The target was a DUF4258 domain-containing protein from Entotheonella.

Target sequence (residues cited without a prefix): MQWPDWWEWELEISPHVEKRMGDRDFTEIDLRTMLENADAYRTDVVEGRWLIETQHRRNRWHVIVEPDPVESLLVVITAYPVDR

Starting antibody Fv (heavy chain H: and light chain L:, each numbered sequentially): VH: DVQLQESGPSLVKPSQTLSLTCSVTGDSVTSSLWSWIRKFPGNRLEYMGYVSRLGNTYYNPSLKSRISITRDTSKNQYYLDLNSVTTEDTATYYCANRLRGYWGQGTLVTVSA VL: DIVLTQSPATLSVTPGNSVSLSCRASQSVSSNLHWYQQKSHESPRLLIKAASKLMSGIPSRFSGSGSGTDFTLSINSVETEDFGMYFCQQFYLRPVTFGGGTKLEIK

Computed backbone of the complex, before any changes:
Amino acid sequence: MQWPDWWEWELEISPHVEKRMGDRDFTEIDLRTMLENADAYRTDVVEGRWLIETQHRRNRWHVIVEPDPVESLLVVITAYPVDR
Amino acid sequence: DVQLQESGPSLVKPSQTLSLTCSVTGDSVTSSLWSWIRKFPGNRLEYMGYVSRLGNTYYNPSLKSRISITRDTSKNQYYLDLNSVTTEDTATYYCANRLRGYWGQGTLVTVSA
Amino acid sequence: DIVLTQSPATLSVTPGNSVSLSCRASQSVSSNLHWYQQKSHESPRLLIKAASKLMSGIPSRFSGSGSGTDFTLSINSVETEDFGMYFCQQFYLRPVTFGGGTKLEIK
Repeated sequence: MQWPDWWEWELEISPHVEKRMGDRDFTEIDLRTMLENADAYRTDVVEGRWLIETQHRRNRWHVIVEPDPVESLLVVITAYPVDR
Repeated sequence: DVQLQESGPSLVKPSQTLSLTCSVTGDSVTSSLWSWIRKFPGNRLEYMGYVSRLGNTYYNPSLKSRISITRDTSKNQYYLDLNSVTTEDTATYYCANRLRGYWGQGTLVTVSA
Repeated sequence: DIVLTQSPATLSVTPGNSVSLSCRASQSVSSNLHWYQQKSHESPRLLIKAASKLMSGIPSRFSGSGSGTDFTLSINSVETEDFGMYFCQQFYLRPVTFGGGTKLEIK
């Protein structure tokens, strides 16, 4: 699968995701692993954002990201498990 | 053309707060992520923290209780406050847009009684 | 924190020869590693981003390779302006960390 240029960019963690990590729902390394193990990606309903389809703890997960090409930053907006 | 310039005291006494200003020209302080990085004697670099485009901050856990990074959009500046300094905080301090490769010239701050 | 170990600490070279500088990470950082050059009394200059991507304006004699834990900066046919400090820096996990540096000096 050919990945976009922003795949290798540094992550910025949104306040929502920071809270989730503080609540121990997942760690920063888990986010990195979810991105590295992604199966697919597509545009999100919000312009400029992308939906990453991946897995974590034997569940399907979505990670929503917003690339910032000026900064070469990948903003992680949210991450959540998906039912079957 | 983006330029960054550090300003502030060159000498700070132990237990005081080190306060530095970074003046940004050629870009808005709200359009990028802006960092503070310091270089100790002996060439060791330490990433201190950032303020993001959205105003979110991140602080290196080694400094978390002592560090504050803020910005002023009307002056197009961002700031470092490092509380309760010791002689071990003696370093050259850089402001930077590390992601785009723009760094200030650096300012040496000596912490000494 | 991810520790980056650079070797050698000092590398003496005659201009015209080629060299390689090593950076080893304490855990995988994927390709999320930058290389910087810093000359005396100057601020760091970004040479290579993301392990292998040469920055605009940097001479093609510089190249980067590696992924995971082992990274190399190569300088083909060293020139006199290349002497100075070289640092690696990872951006895989926060906090961003730097290597201890390699000093490139004239033999």

All structures and effects on binding described here came from a structure prediction model, and none was measured in a laboratory.

The first candidate, L:K53→M in CDR-L2, was predicted to bind about as well as the starting design. The lysine had formed a salt bridge with E8, whereas the neutral methionine found no lasting partner. That bridge therefore seemed dispensable, although contacts also shifted elsewhere. The starting design was kept.

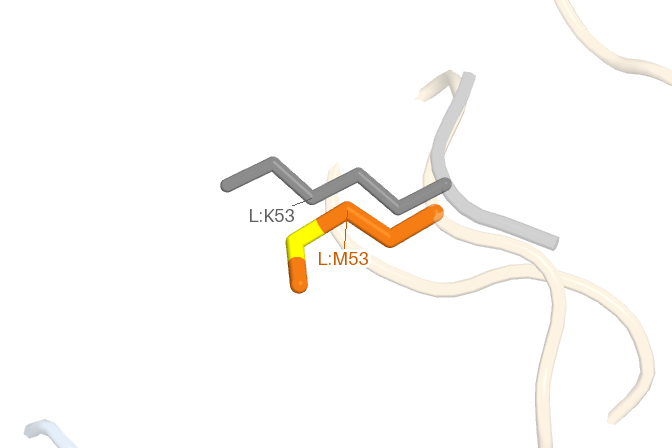
L:K53→M, with the old binder laid onto the new pose and no target residue near enough to draw; close-ups show the old side chain in gray, the new one in orange and target residues in blue. These views use one predicted model apiece and draw its polar contacts as dashes; the text goes by what most predictions agree on, which may be fewer bonds.

With L:Y92→Q in CDR-L3, the antibody was predicted to bind far worse. The tyrosine had rested against I29, R32 and E36 of a target helix, hydrogen-bonding to E36 and, through backbone, to R32. The glutamine variant could not be placed reliably, so its contacts were unknown. Plausibly the helix needed the broad surface of an aromatic ring.

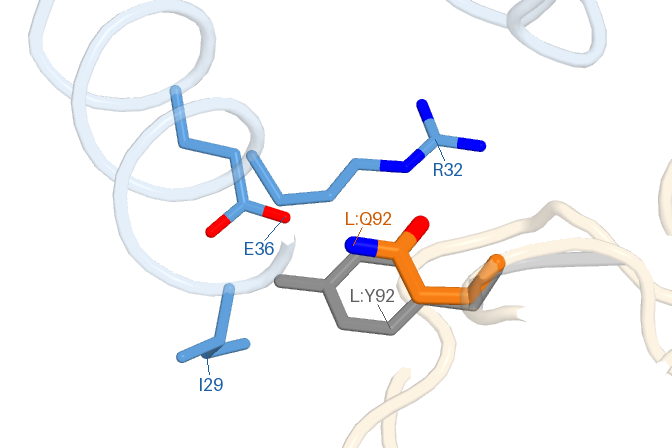
L:Y92→Q laid onto the earlier design's pose, beside target I29, R32 and E36.

Next came L:N32→R in CDR-L1, which was predicted to bind better. The asparagine had only grazed E8 and R32. The longer arginine formed a salt bridge with E36 and a hydrogen bond to the backbone of W7. These gains apparently outweighed both the nearby positive charge of the target's R32 and some lost CDR-L3 contacts, including the hydrogen bond from L:Y92 to E36. This became the best design so far.

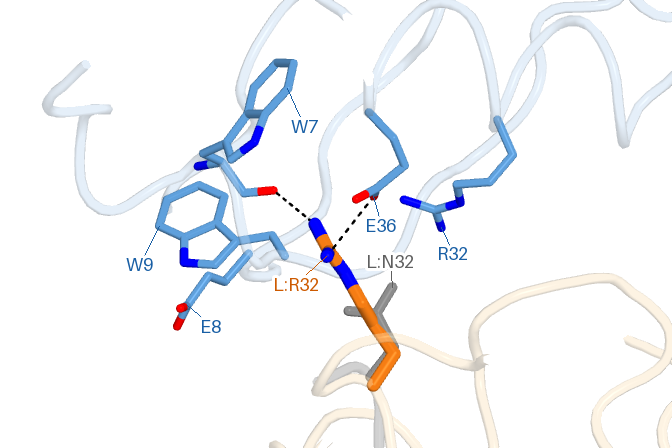
L:N32→R with target W7, E8, W9, R32 and E36.

The candidate carrying H:R98→K in CDR-H3 was predicted to bind worse than the best design so far. Arginine and lysine each formed a salt bridge with E10, so the contacts did not explain the drop. Preserving the charge was not enough, and the arginine stayed.

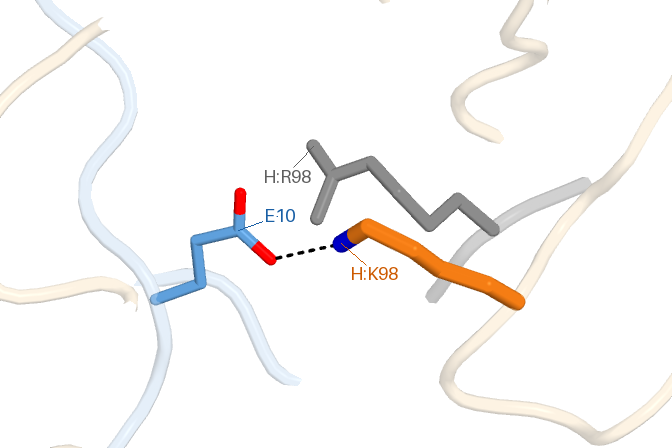
H:R98→K with target E10.

For the neighbouring edit H:L99→Y, predicted binding was essentially unchanged. Tyrosine lay against E10 and L73 just as leucine had, which suggested that the extra bulk added little. Elsewhere, H:R53 gained a salt bridge with E12 while H:L33 lost a backbone hydrogen bond to E71. The edit was not carried forward.

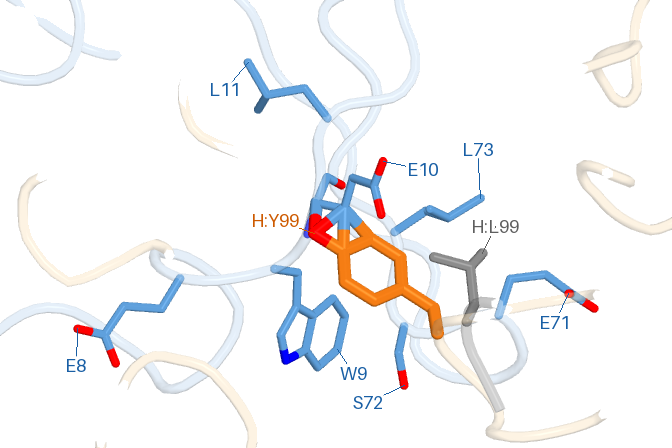
H:L99→Y amid target residues including E10, E71 and L73.

L:F91→S in CDR-L3 gave a candidate predicted to bind worse. The phenylalanine ring had leaned on E10, and serine offered only a backbone hydrogen bond to R32. L:R32 also lost its salt bridge with E36, though hydrogen bonds appeared nearby. The ring may have both covered E10 and helped position the adjacent loop.

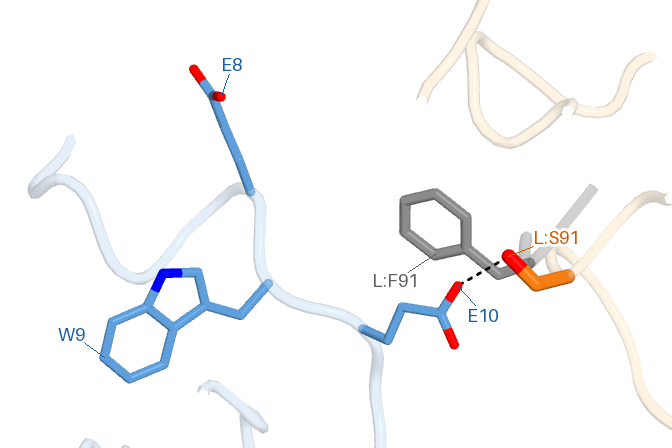
L:F91→S with target E8, W9 and E10.

A candidate combining H:S32→Y/H:S52→K, in CDR-H1 and CDR-H2, was predicted to bind worse. At H:32, a hydrogen bond to E71 gave way to glancing contact with V70 and E71. At H:52, a hydrogen bond to E12 became a salt bridge, and the lysine also touched E71. Meanwhile H:R100 lost its salt bridge with E71. Disturbing the polar contacts around E71 may have been costly, but the effects of the two edits could not be separated.

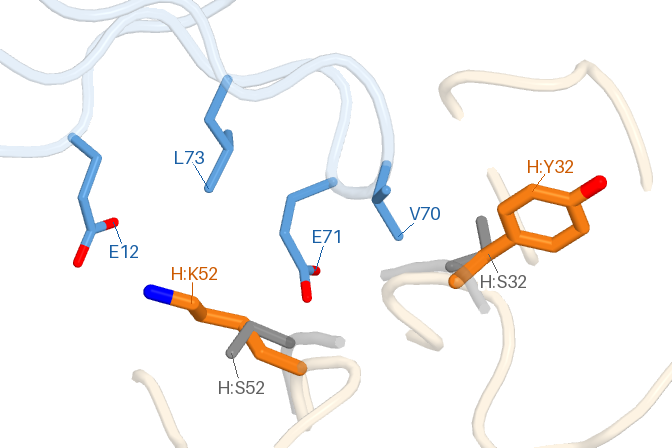
H:S32→Y/H:S52→K with target E12, V70, E71 and L73, the old binder laid onto the new pose.

L:S31→I in CDR-L1 was predicted to bind neither better nor worse. The serine had made no consistent contact, while isoleucine settled against E8. A hydrophobic group beside a charged glutamate probably had little to gain, and the serine was retained.

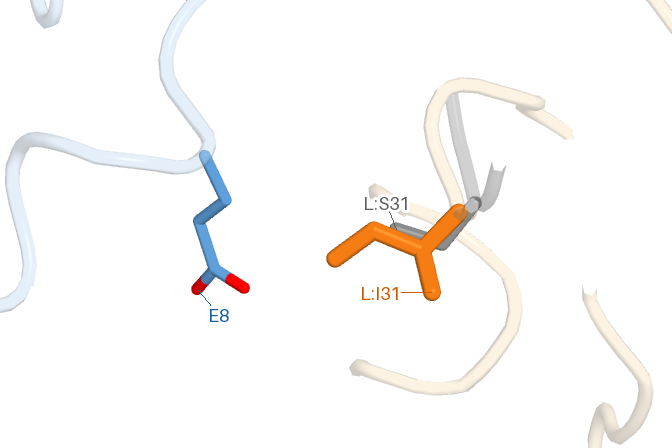
L:S31→I with target E8.

The pair H:R53→V/L:L93→Y, in CDR-H2 and CDR-L3, was predicted to bind far worse. H:R53 had formed a salt bridge with D68 and lain along E71, while L:L93 had nestled against E28, I29 and R32. The variant yielded no trustworthy pose. Valine could not supply the charge and tyrosine might have crowded the helix, but either edit could have been responsible.

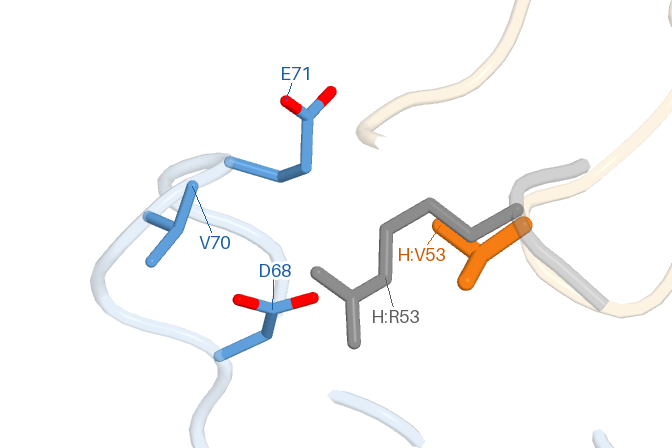
H:R53→V laid onto the earlier design's pose, near target D68, V70 and E71.

With H:S32→T/L:Y92→T, the antibody was predicted to bind far worse. The heavy-chain threonine preserved the hydrogen bond to E71. The light-chain threonine kept its contacts with R32 but no longer reached E36, and the salt bridge from L:K53 to E8 disappeared. Given the earlier glutamine result, loss of the tyrosine was the likelier cause, although this candidate did not isolate it.

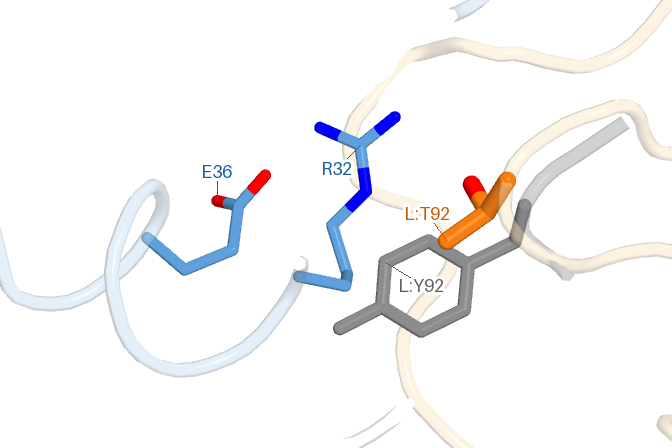
L:Y92→T with target R32 and E36.

The candidate with L:R94→F in CDR-L3 was predicted to bind worse. The arginine had formed salt bridges with E18 and E28 and lain against I13 and E28. Phenylalanine retained only the backbone hydrogen bond to E28. New contacts from H:Y58 to E12, I13 and E18 apparently could not make up for leaving this acidic patch without its positive partner.

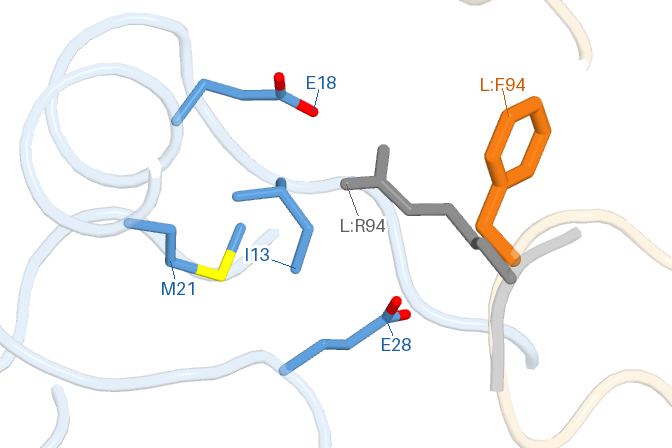
L:R94→F with target I13, E18, M21 and E28.

Predicted binding held roughly level for H:L99→N/L:R32→F. The asparagine made only faint contact with E10 and L73, where leucine had sat firmly. The phenylalanine gave up the bonds to W7 and E36, but it rested against E8 and the target's R32 without charge repulsion. Packing may have substituted for polar bonds at L:32, or one edit may have offset the other. Neither was kept.

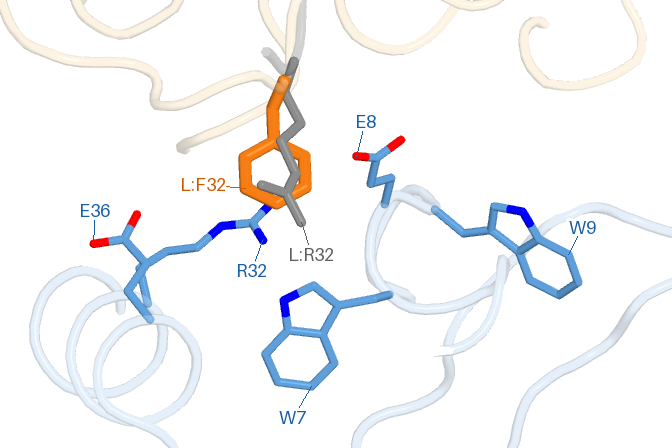
L:R32→F with target W7, E8, W9, R32 and E36.

L:Y92→E/L:L93→M produced a candidate predicted to bind far worse. The glutamate kept the backbone hydrogen bond to R32, but it lost the ring's packing and put a negative charge near E36. Methionine still met I29 and R32, though no longer E28. Charge repulsion and the missing ring offered a reasonable explanation, with the methionine's share unresolved.

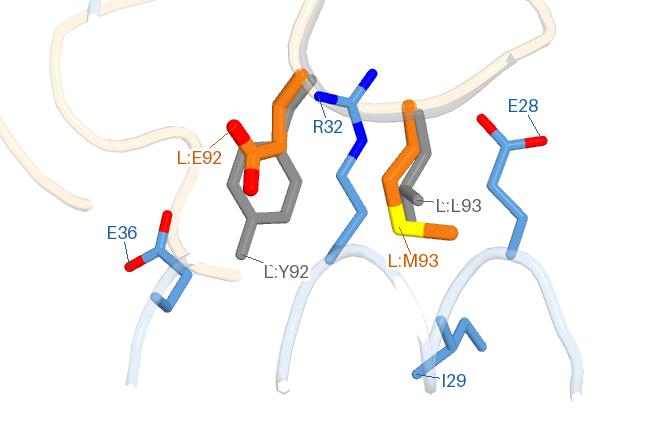
L:Y92→E/L:L93→M with target E28, I29, R32 and E36.

With H:L99→P, the antibody was predicted to bind better. Proline touched E10 and L73 as leucine had, so the local contacts did not account for the gain. Elsewhere, H:S32 came to lie against E71 and H:R53 gained a backbone hydrogen bond to E12, while H:L33 lost its bond to E71 and the acidic H:D27 approached that glutamate. Proline restricts the backbone and may have favored a suitable CDR-H3 shape in a way that leucine, tyrosine and asparagine did not. This candidate became the best design so far.

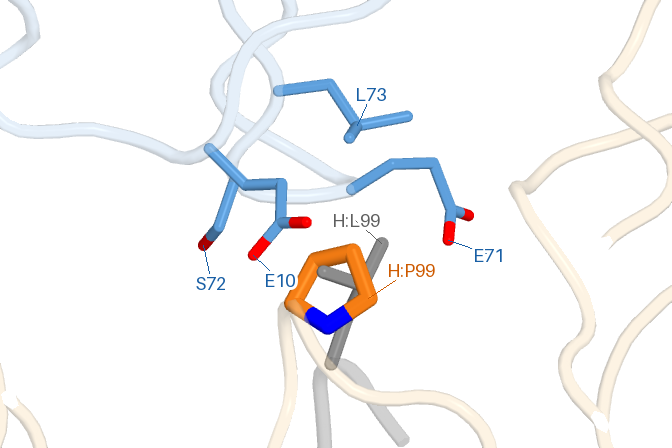
H:L99→P with target E10, E71, S72 and L73.

The combination H:R53→K/H:R98→L was predicted to bind better than that design. The lysine kept the salt bridge with D68 and the backbone hydrogen bond to E12, lost the salt bridge with E12, and gained contact with L73. H:L98 gave up the salt bridge with E10 and only brushed that residue, so a positive charge there appeared unnecessary. H:L33, H:S52 and H:L54 all gained contacts with E12, suggesting a closer fit along that strand. Neither edit could be credited alone, and both entered the best design so far.

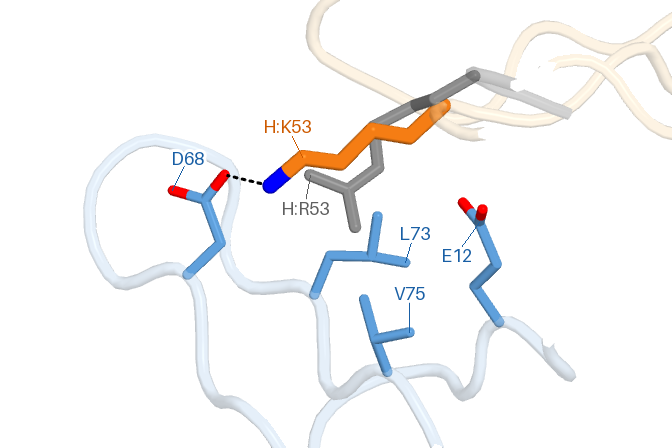
H:R53→K with target E12, D68, L73 and V75.

The candidate with H:S32→L was predicted to bind far worse. Serine had hydrogen-bonded to E71, whereas leucine could only press against V70 and E71. H:L33 regained its backbone bond to E71, but H:S52 lost its hold on E12. The site seemed to suit a small polar side chain, in keeping with the earlier tyrosine candidate, and the serine stayed.

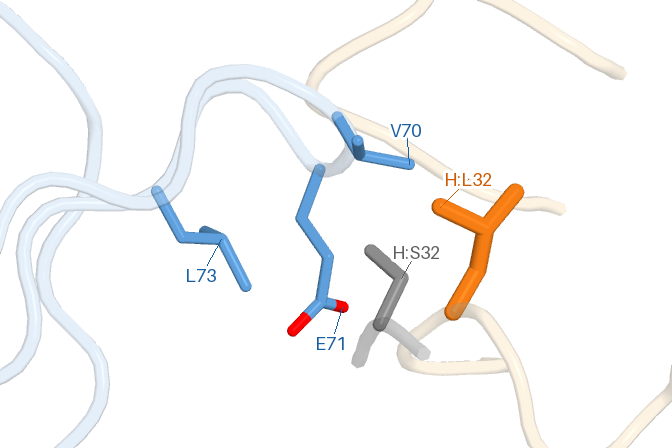
H:S32→L with target V70, E71 and L73.

The best design overall carried H:R53→K/H:R98→L/H:L99→P/L:N32→R. It had a confidently modelled interface and was predicted to bind far better than the starting antibody.

Final sequences: VH: DVQLQESGPSLVKPSQTLSLTCSVTGDSVTSSLWSWIRKFPGNRLEYMGYVSKLGNTYYNPSLKSRISITRDTSKNQYYLDLNSVTTEDTATYYCANLPRGYWGQGTLVTVSA VL: DIVLTQSPATLSVTPGNSVSLSCRASQSVSSRLHWYQQKSHESPRLLIKAASKLMSGIPSRFSGSGSGTDFTLSINSVETEDFGMYFCQQFYLRPVTFGGGTKLEIK

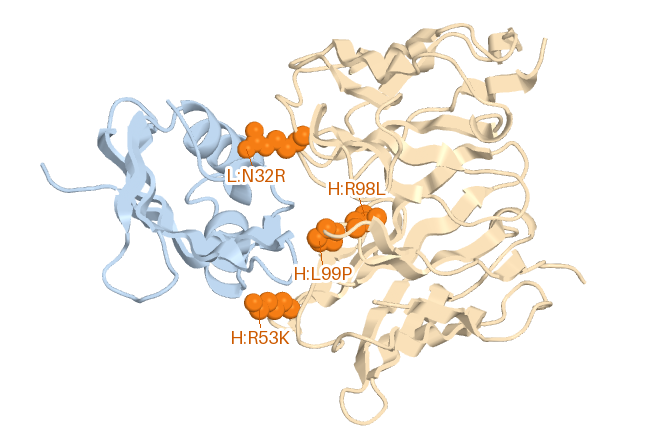
The whole final complex, with the target in pale blue, the binder in pale orange and side chains that differ from the start as orange spheres.

On this largely acidic surface, the predictions favored well-placed positive side chains: arginine at L:94 between E18 and E28, arginine at L:32 reaching E36 and the W7 backbone, and a basic residue at H:53 facing D68. Charge was not needed everywhere, since L:K53 could be replaced and leucine served at H:98 alongside H:K53.

They also favored aromatic rings in CDR-L3, with L:F91 over E10 and, above all, L:Y92 against the target's R32 and E36, flanked by L:L93 on E28 and I29. In the heavy chain, they preferred proline at H:99 and serine at H:32 bonded to E71, with H:S52 and its neighbours gathered around E12. The changes to avoid were a non-aromatic polar or acidic residue at L:92, serine at L:91, a bulky residue at H:32, lysine alone at H:98, and loss of the positive charge at L:94.